Researcher: What stands out at this site is a lysine, one of the few charged residues in a patch that is mostly greasy. The target is the small ribosomal subunit protein uS17c from Zoopagomycota, possibly a single domain of it.
Target sequence: MRQNFIGMVVGTAMRKTVKVRVPRHIPHPVVKKIITLHKNYLVHDEKSKCELGDVVRIEACRPLSKRKSFTVAEIIKPARKWVDPETGEVHK
The binder is a nanobody, numbered straight along its chain.
Starting binder sequence: QVQLQESGGGLVQAGGSLRLSCAASERIDSLALMGWFRQGPGKEREFAAAINLSSGSTYYADSVKGRFTISRDNDKNTVYLQMNSLKPDDTAVYYCAADKLDLEGFLHPPNIYDYWGQGTQVTVSS

A model of the two together, with the target as the first chain:
Amino acid sequence: MRQNFIGMVVGTAMRKTVKVRVPRHIPHPVVKKIITLHKNYLVHDEKSKCELGDVVRIEACRPLSKRKSFTVAEIIKPARKWVDPETGEVHK
Amino acid sequence: QVQLQESGGGLVQAGGSLRLSCAASERIDSLALMGWFRQGPGKEREFAAAINLSSGSTYYADSVKGRFTISRDNDKNTVYLQMNSLKPDDTAVYYCAADKLDLEGFLHPPNIYDYWGQGTQVTVSS
């Protein structure tokens, strides 16, 4: 299987492409504490379904351009869905 | 399935202190994020504080920085919110929230948290 990451959509300005920011937690080699590094990925969104703030799973795919290749595999947490479980209403 | 239960709310005069507790039904070391949101009368639920349970890093909304402190006790599966120098504007229902994904840097949106408590009322009188 291909490499997977979970991150948040932080850019949607490009056609069929979203920018996804993925947090990475790495022990600092000198300081004995965990640090967080973030890496941005350009991710293919074939159906243009992602919105800013969506938490998505991205999956490696064949390079679609030089800048690299991940595709949106799943929207895990839609930014606009705080959903009332009784009615299905979306809360803001 | 993680269940969260808040306690420690109540009525307090301005300048006073309260400590909220959030007990989890699972060990909190199996969670990545825990935090507190609050919803004042007629307002949307807003972020107050969070802790990354892997790194121990803490995060606060600007409106509560320096006054609120989030901490944890792994043995009791509990996260605490110590609220000092309370103001009437802090009056709200305080909700505990948690998630299993480590999305550090994205702690403010409520949608990143899958698990929520029922809330505890904090009322700060003048």
């Amino acid at each position: 299987m291909r490499q997977n990451f979970i991150g948040m959509v932080v850019g949607t300005a490009m056609r069929k492409t979203v920018k996804v920011r993925v947090p990475r937690h790495i022990p600092h080699p000198v300081v004995k504490k965990i640090i967080t590094l973030h890496k941005n990925y350009l991710v293919h969104d074939e159906k243009s379904k992602c919105e800013l703030g969506d938490v998505v799973r991205i999956e490696a795919c064949r390079p679609l351009s030089k800048r690299k290749s991940f595709t949106v595999a799943e929207i895990i947490k839609p930014a606009r869905k705080w959903v009332d479980p009784e009615t299905g209403e979306v809360h803001k | 399935q993680v269940q969260l239960q808040e306690s420690g709310g109540g009525l307090v005069q301005a300048g006073g202190s309260l400590r909220l507790s959030c007990a989890a039904s699972e060990r909190i070391d199996s969670l990545a994020l825990m935090g507190w949101f609050r919803q004042g009368p007629g307002k949307e639920r807003e972020f107050a504080a969070a802790i990354n349970l892997s790194s121990g890093s803490t995060y606060y909304a600007d409106s509560v920085k320096g006054r609120f402190t989030i901490s944890r006790d792994n043995d009791k599966n509990t996260v605490y919110l110590q609220m000092n120098s309370l103001k009437p504007d802090d009056t709200a229902v305080y909700y505990c929230a948690a998630d299993k994904l480590d999305l550090e840097g994205f702690l403010h949106p409520p949608n990143i948290y899958d698990y929520w408590g029922q809330g505890t009322q904090v009322t700060v009188s003048s």
Which lysine is it, and what surrounds it?

Modeller: It's K77, at the end of a strand. Nearby are I6, G7, M8, P23, G53, V55, I76, P78 and A79, with one histidine, H25. Structures and binding effects here are all computed, and any of them could be wrong. The starting binder has no confidently predicted placement on the target, so its contacts can't be read yet. It serves as the first parent.

Researcher: Take N111, in the binder's long CDR3 loop. N111→I swaps an amide for a greasy side chain: good idea or bad idea for binding?

Modeller: Bad idea; predicted binding drops, so the parent stays. Neither version has a placement firm enough to show contacts. One possible reason is that isoleucine's side chain can't hydrogen bond, while asparagine's can.

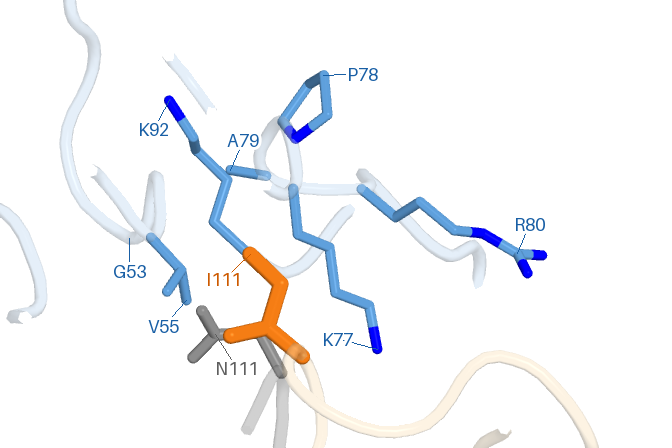
Close-up of N111→I, old side chain gray, new one orange and target residues blue, including G53, K77, P78 and R80. The close-ups each come from a single predicted structure, whose polar contacts are dashed; the text counts only contacts that most of the models share.

Researcher: Earlier in the same loop, a mutant carries L101→I and D102→N together. Is binding better after that, or not?

Modeller: Not better; it's predicted to be about unchanged, and the parent stays. The contacts are unresolved before and after. Leucine and isoleucine are alike in size and greasiness, which may be why little shifts, though D102→N also removes a negative charge.

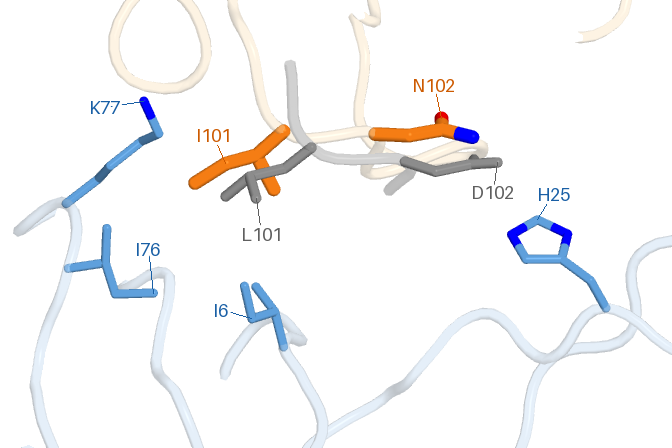
Close-up of L101→I and D102→N, with target residues I6, H25, I76 and K77.

Researcher: If L101→V were made alone, would binding to the target suffer?

Modeller: Yes, the prediction is that binding would suffer, so the mutation isn't kept. No reliable contact explains it. Valine is smaller than leucine, so lost greasy bulk is a plausible cause.

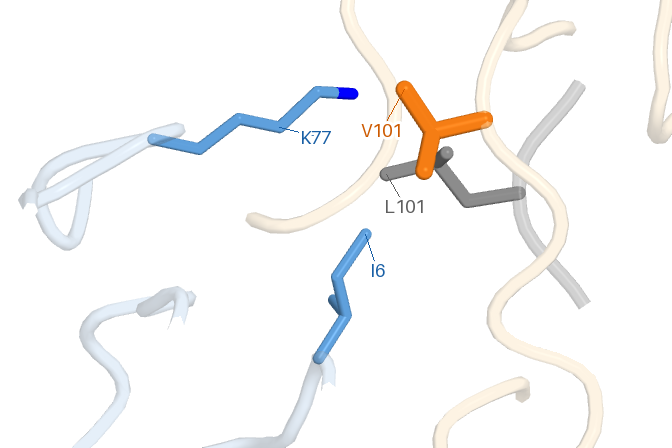
Close-up of L101→V, with target residues I6 and K77.

Researcher: Towards the end of CDR3 is I112. If I112→E went into the binder, would the complex be more or less stable?

Modeller: Less stable, by prediction, and the parent is unchanged. Again there are no dependable contacts to compare. The mutation trades a greasy side chain for a charged one, and the lost greasiness probably costs more than a negative charge gains, even with lysines about.

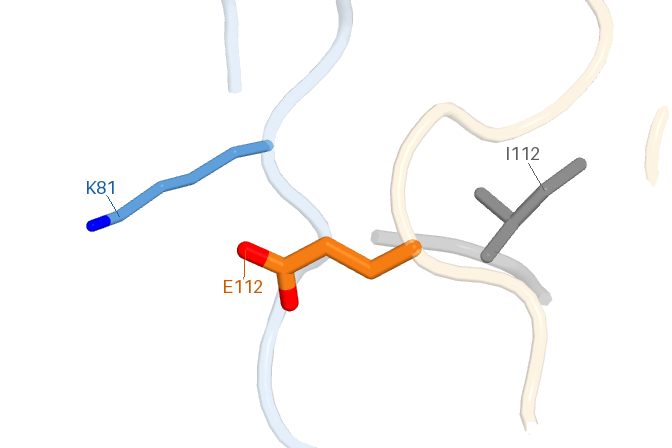
Close-up of I112→E, the old binder laid onto the new pose, with target residue K81.

Researcher: Then keep that position greasy but small. Is the I112→A mutant a stronger or weaker binder than the parent?

Modeller: Weaker, as predicted, so I112 remains. The contacts are still unresolved. Alanine is greasy but much smaller than isoleucine, which suggests that size counts here too.

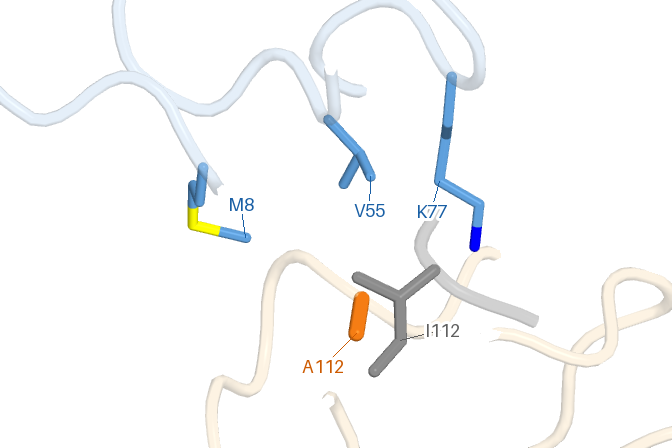
Close-up of I112→A, with target residues M8, V55 and K77.

Researcher: The next mutant pairs D102→N with P109→S, which puts a small polar residue in place of a proline. Can it out-bind the parent?

Modeller: Yes, it's predicted to, and both mutations carry forward. N102 makes no steady contact with the target, and S109 only grazes M8. Those contacts are too thin to explain the gain, and since the two changes came together, neither can claim it.

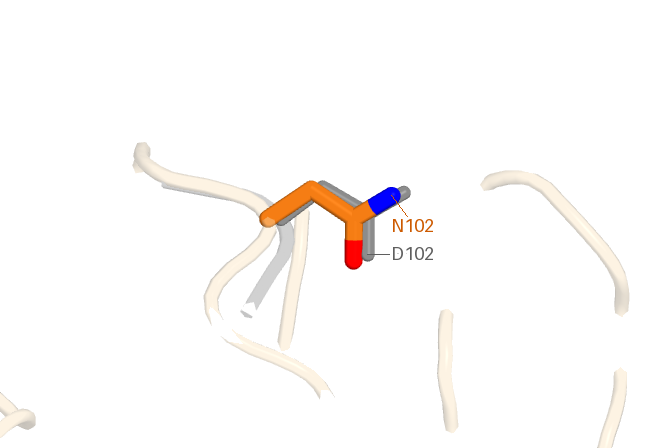
Close-up of D102→N, the old binder laid onto the new pose, with no target residue near enough to be drawn.

Researcher: Next door is P110. P110→F brings in a large aromatic ring: good idea or bad idea?

Modeller: Neither, really; predicted binding holds steady and P110 stays. The proline lightly touches the target's R80 and W82, while the phenylalanine packs against R80. Elsewhere, the binder's W116 loses its packing on W82. The gain and the loss may roughly cancel.

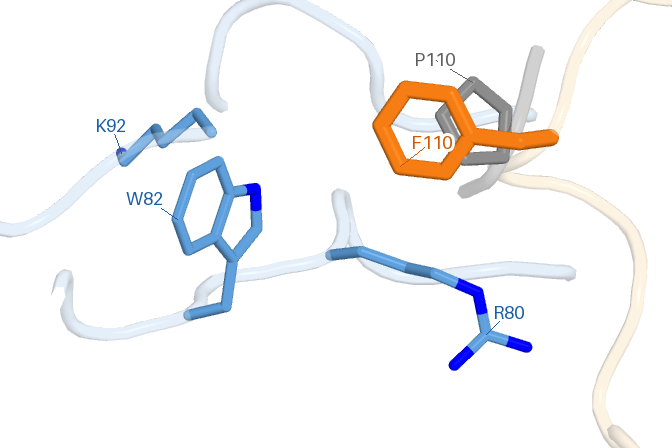
Close-up of P110→F, with target residues R80, W82 and K92.

Researcher: G105 is in the middle of CDR3 and has no side chain to offer. Is binding better after G105→D, or not?

Modeller: Better, and by a large margin in the predictions, so D105 joins the parent. The glycine has only a slight contact with P23. The aspartate packs against P23 and hydrogen bonds to H25. Most likely it helps by giving the histidine a polar, acidic partner where there was none.

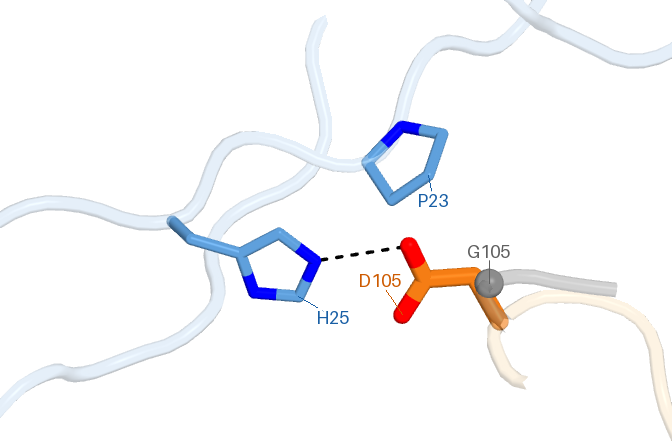
Close-up of G105→D, with target residues P23 and H25.

Researcher: Its neighbour is F106. If F106→N were made, would binding suffer?

Modeller: Yes, predicted binding would suffer badly, so F106 stays. In the parent, the phenylalanine packs against I6, G7, M8, P23 and V55. With asparagine, the model no longer finds a confident placement. A small polar amide is probably a poor replacement for a large greasy ring on such a surface.

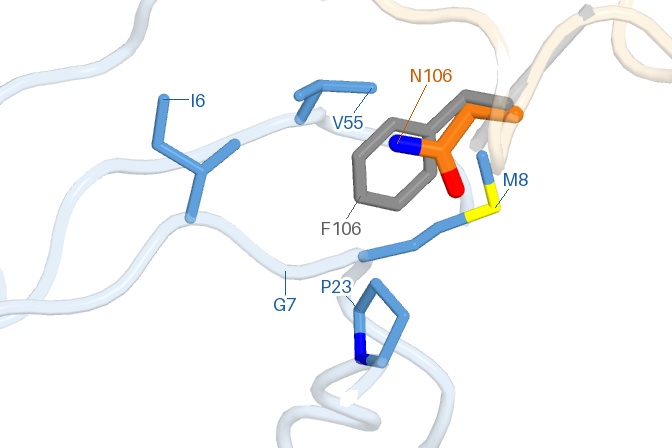
Close-up of F106→N, the mutant laid onto the parent's pose, with target residues I6, G7, M8, P23 and V55.

Researcher: D114 is near the far end of the loop. If D114→Y went in, would the complex be more or less stable?

Modeller: Far less stable, according to the prediction, and D114 is kept. The aspartate forms salt bridges with K77 and R80, whereas the tyrosine has only a faint contact with K77. Two hydrogen bonds to R80 also go, one from N111's side chain to the target's backbone and one from Y113's backbone. S109 packs more closely on M8, but that doesn't make up for it. Losing the negative charge opposite two positive residues is the likely main cost.

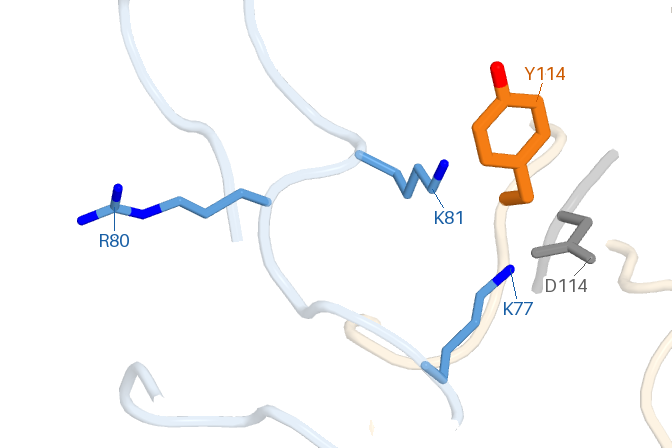
Close-up of D114→Y, with target residues K77, R80 and K81.

Researcher: Now a double mutant: S109→P, which restores the original proline, plus Y113→H. Is it a stronger or weaker binder than the parent?

Modeller: Much weaker, by prediction, so neither mutation is kept. In the parent, S109 grazes M8 and Y113's backbone hydrogen bonds to R80. The mutant has no confident placement, so its contacts can't be compared. Nor can the damage be assigned to one change or the other.

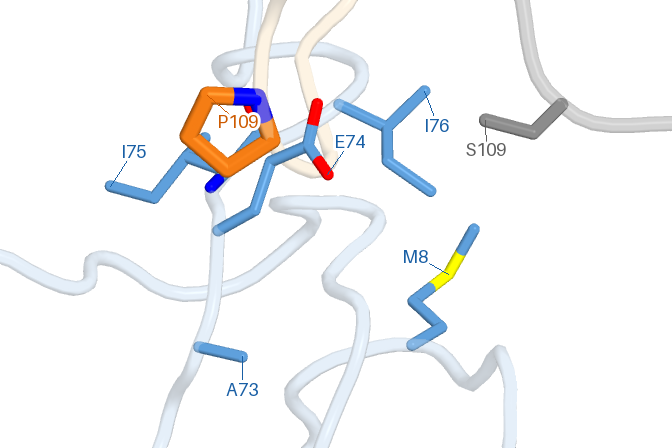
Close-up of S109→P, the mutant laid onto the parent's pose, with target residues M8, A73, E74, I75 and I76.

Researcher: Stay at that position but go long and greasy. Can the S109→M mutant out-bind the parent?

Modeller: Yes, it can, in the predictions, and M109 carries forward. Serine just brushes M8, while methionine packs against both M8 and V55. N111's side chain now hydrogen bonds to the backbone of P78 instead of R80, and D114 loses its salt bridge with R80 but keeps the one with K77. The extra greasy contact probably outweighs that loss.

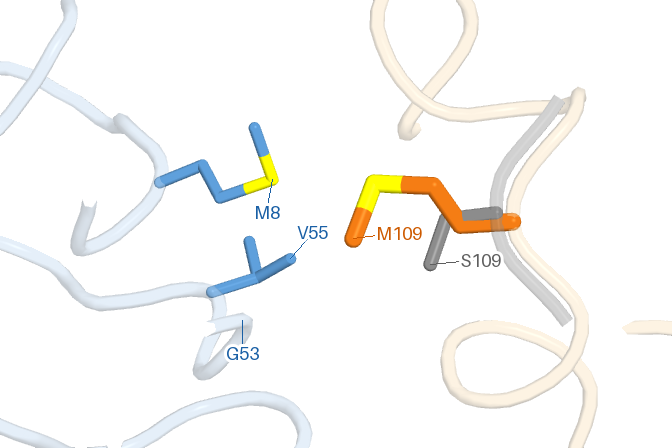
Close-up of S109→M, with target residues M8, G53 and V55.

Researcher: Back to F106. F106→Q offers a longer amide than asparagine: good idea or bad idea?

Modeller: Bad idea; predicted binding drops sharply, and F106 stays. The phenylalanine's packing on I6, G7, M8, P23 and V55 is replaced by no confident placement at all. The extra length doesn't rescue the amide, so its polarity is the likely problem.

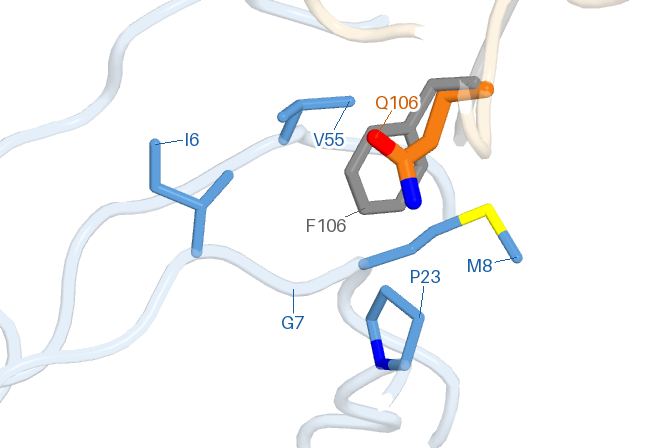
Close-up of F106→Q, the mutant laid onto the parent's pose, with target residues I6, G7, M8, P23 and V55.

Researcher: Methionine would keep F106 greasy without the ring. Is binding better after F106→M together with Y113→L, or not?

Modeller: Not. It's predicted to be far worse, and the parent stands. F106 has the broad packing already described, while Y113 has no steady target contact in this parent. The mutant again lacks a confident placement. Losing the aromatic ring may be to blame, but the paired change leaves that unproven.

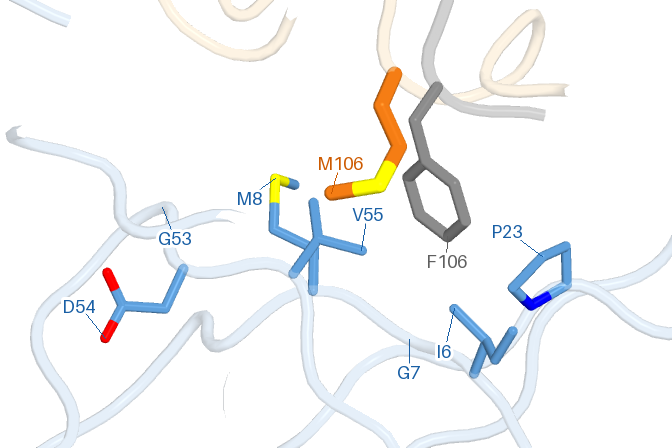
Close-up of F106→M, the mutant laid onto the parent's pose, with target residues including I6, M8, P23 and V55.

Researcher: L103 is a little earlier in CDR3. If L103→K were made, would binding suffer?

Modeller: Yes, severely, by prediction, so L103 is retained. The leucine packs on I6 and against K77. The lysine mutant has no confident placement. Putting a positive charge near K77, in place of a greasy side chain, probably works against binding.

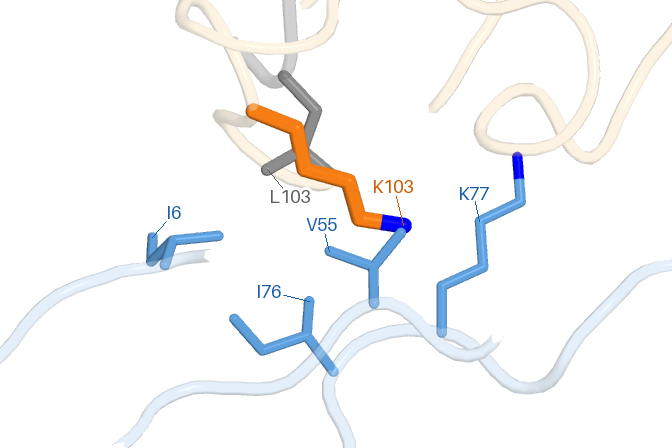
Close-up of L103→K, with target residues I6, V55, I76 and K77.

Researcher: I112 has been tried charged and small. If I112→W went in, would the complex be more or less stable?

Modeller: Much less stable, the prediction says, and I112 stays. In this parent, the isoleucine packs on K77 and its backbone hydrogen bonds to the same lysine. With tryptophan, no confident placement remains. Tryptophan is greasy but far bulkier, so it may simply be too large here.

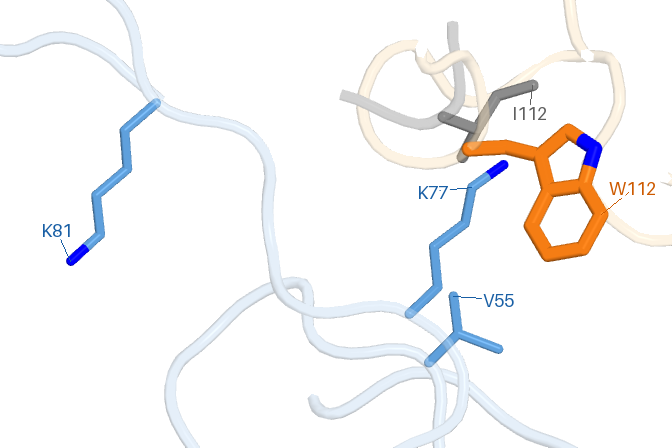
Close-up of I112→W, with target residues V55, K77 and K81.

Researcher: Another pair: M109→L, a modest greasy swap, with N111→W, a much larger change. Is this mutant stronger or weaker than the parent?

Modeller: Neither; it's predicted to be about on par, so the parent is kept. L109 still packs on M8 but loses V55. N111's side chain hydrogen bonds to the backbones of G53, K77 and P78 and packs on P78 and A79. W111 keeps only the G53 hydrogen bond, while packing on G53 and A79. Greasy contact may be standing in for the lost hydrogen bonds, though the pairing hides each change's share.

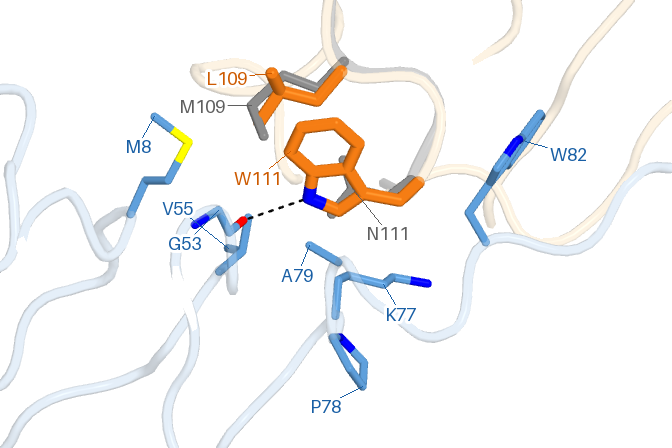
Close-up of N111→W and M109→L, with target residues including M8, G53, V55, K77 and A79.

Researcher: Tyrosine keeps the ring at 106. Can a mutant with F106→Y and D114→W out-bind the parent?

Modeller: No, it falls far short in the predictions, and neither mutation is kept. Y106 still packs on G7, M8 and V55 but loses I6 and P23. W114 packs on V90 and gives up the salt bridge with K77. M109 also loses V55, and N111 loses its hydrogen bond to G53's backbone. The missing negative charge is a likely contributor, but the two mutations can't be separated.

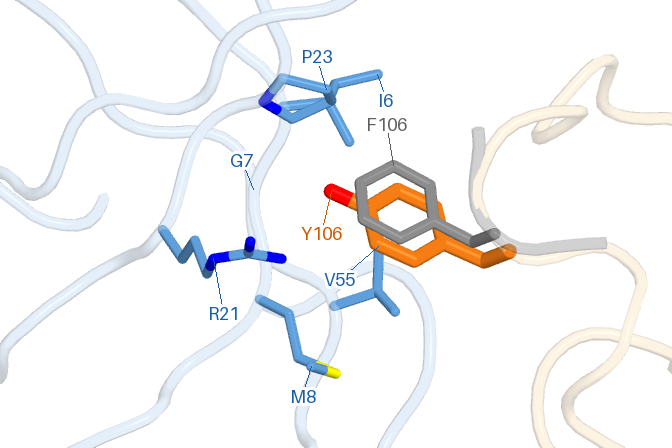
Close-up of F106→Y, with target residues including I6, G7, M8, P23 and V55.

Researcher: So which design is the overall best?

Modeller: The current parent, which differs from the start by D102→N, P109→M and G105→D. It's predicted to bind far better than the start, through an interface modelled with moderate confidence.
Final binder sequence: QVQLQESGGGLVQAGGSLRLSCAASERIDSLALMGWFRQGPGKEREFAAAINLSSGSTYYADSVKGRFTISRDNDKNTVYLQMNSLKPDDTAVYYCAADKLNLEDFLHMPNIYDYWGQGTQVTVSS

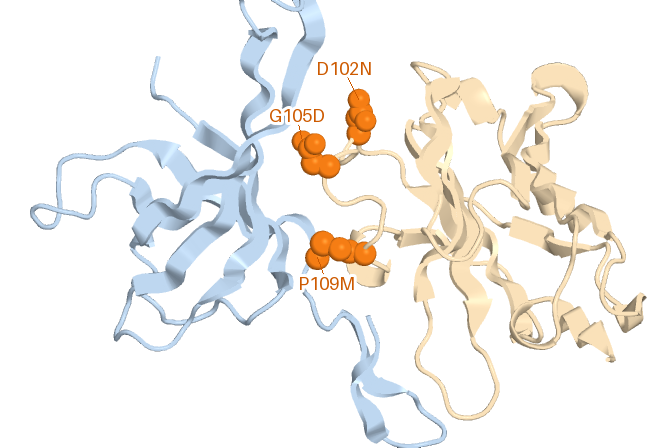
The whole final complex, target pale blue and binder pale orange, with the side chains that differ from the start as orange spheres.

Researcher: What does this target want from a binder, then?

Modeller: The predictions favor a CDR3 that combines greasy packing with well-placed acids. At 106, phenylalanine covers I6, G7, M8, P23 and V55. Asparagine and glutamine each fail there, and methionine and tyrosine fail too, though only alongside other changes. At 109, a long greasy side chain suits M8 and V55: methionine beats serine, and leucine holds up when paired with N111→W.

Acids belong at 105, for H25, and at 114, for K77. D99 also forms a salt bridge with K77, but it is never varied, so its importance is untested. L103 should stay greasy, and lysine is one to avoid there. I112 favors a mid-sized greasy side chain, since glutamate, alanine and tryptophan all do worse. At 111, a side chain that can hydrogen bond looks preferable: isoleucine hurts, while tryptophan is tolerated in its pair. L101 seems to need more bulk than valine, though no contact explains why, and the value of N102 remains unresolved.

Above all, avoid polar amides at 106, and don't give up the negative charge at 114.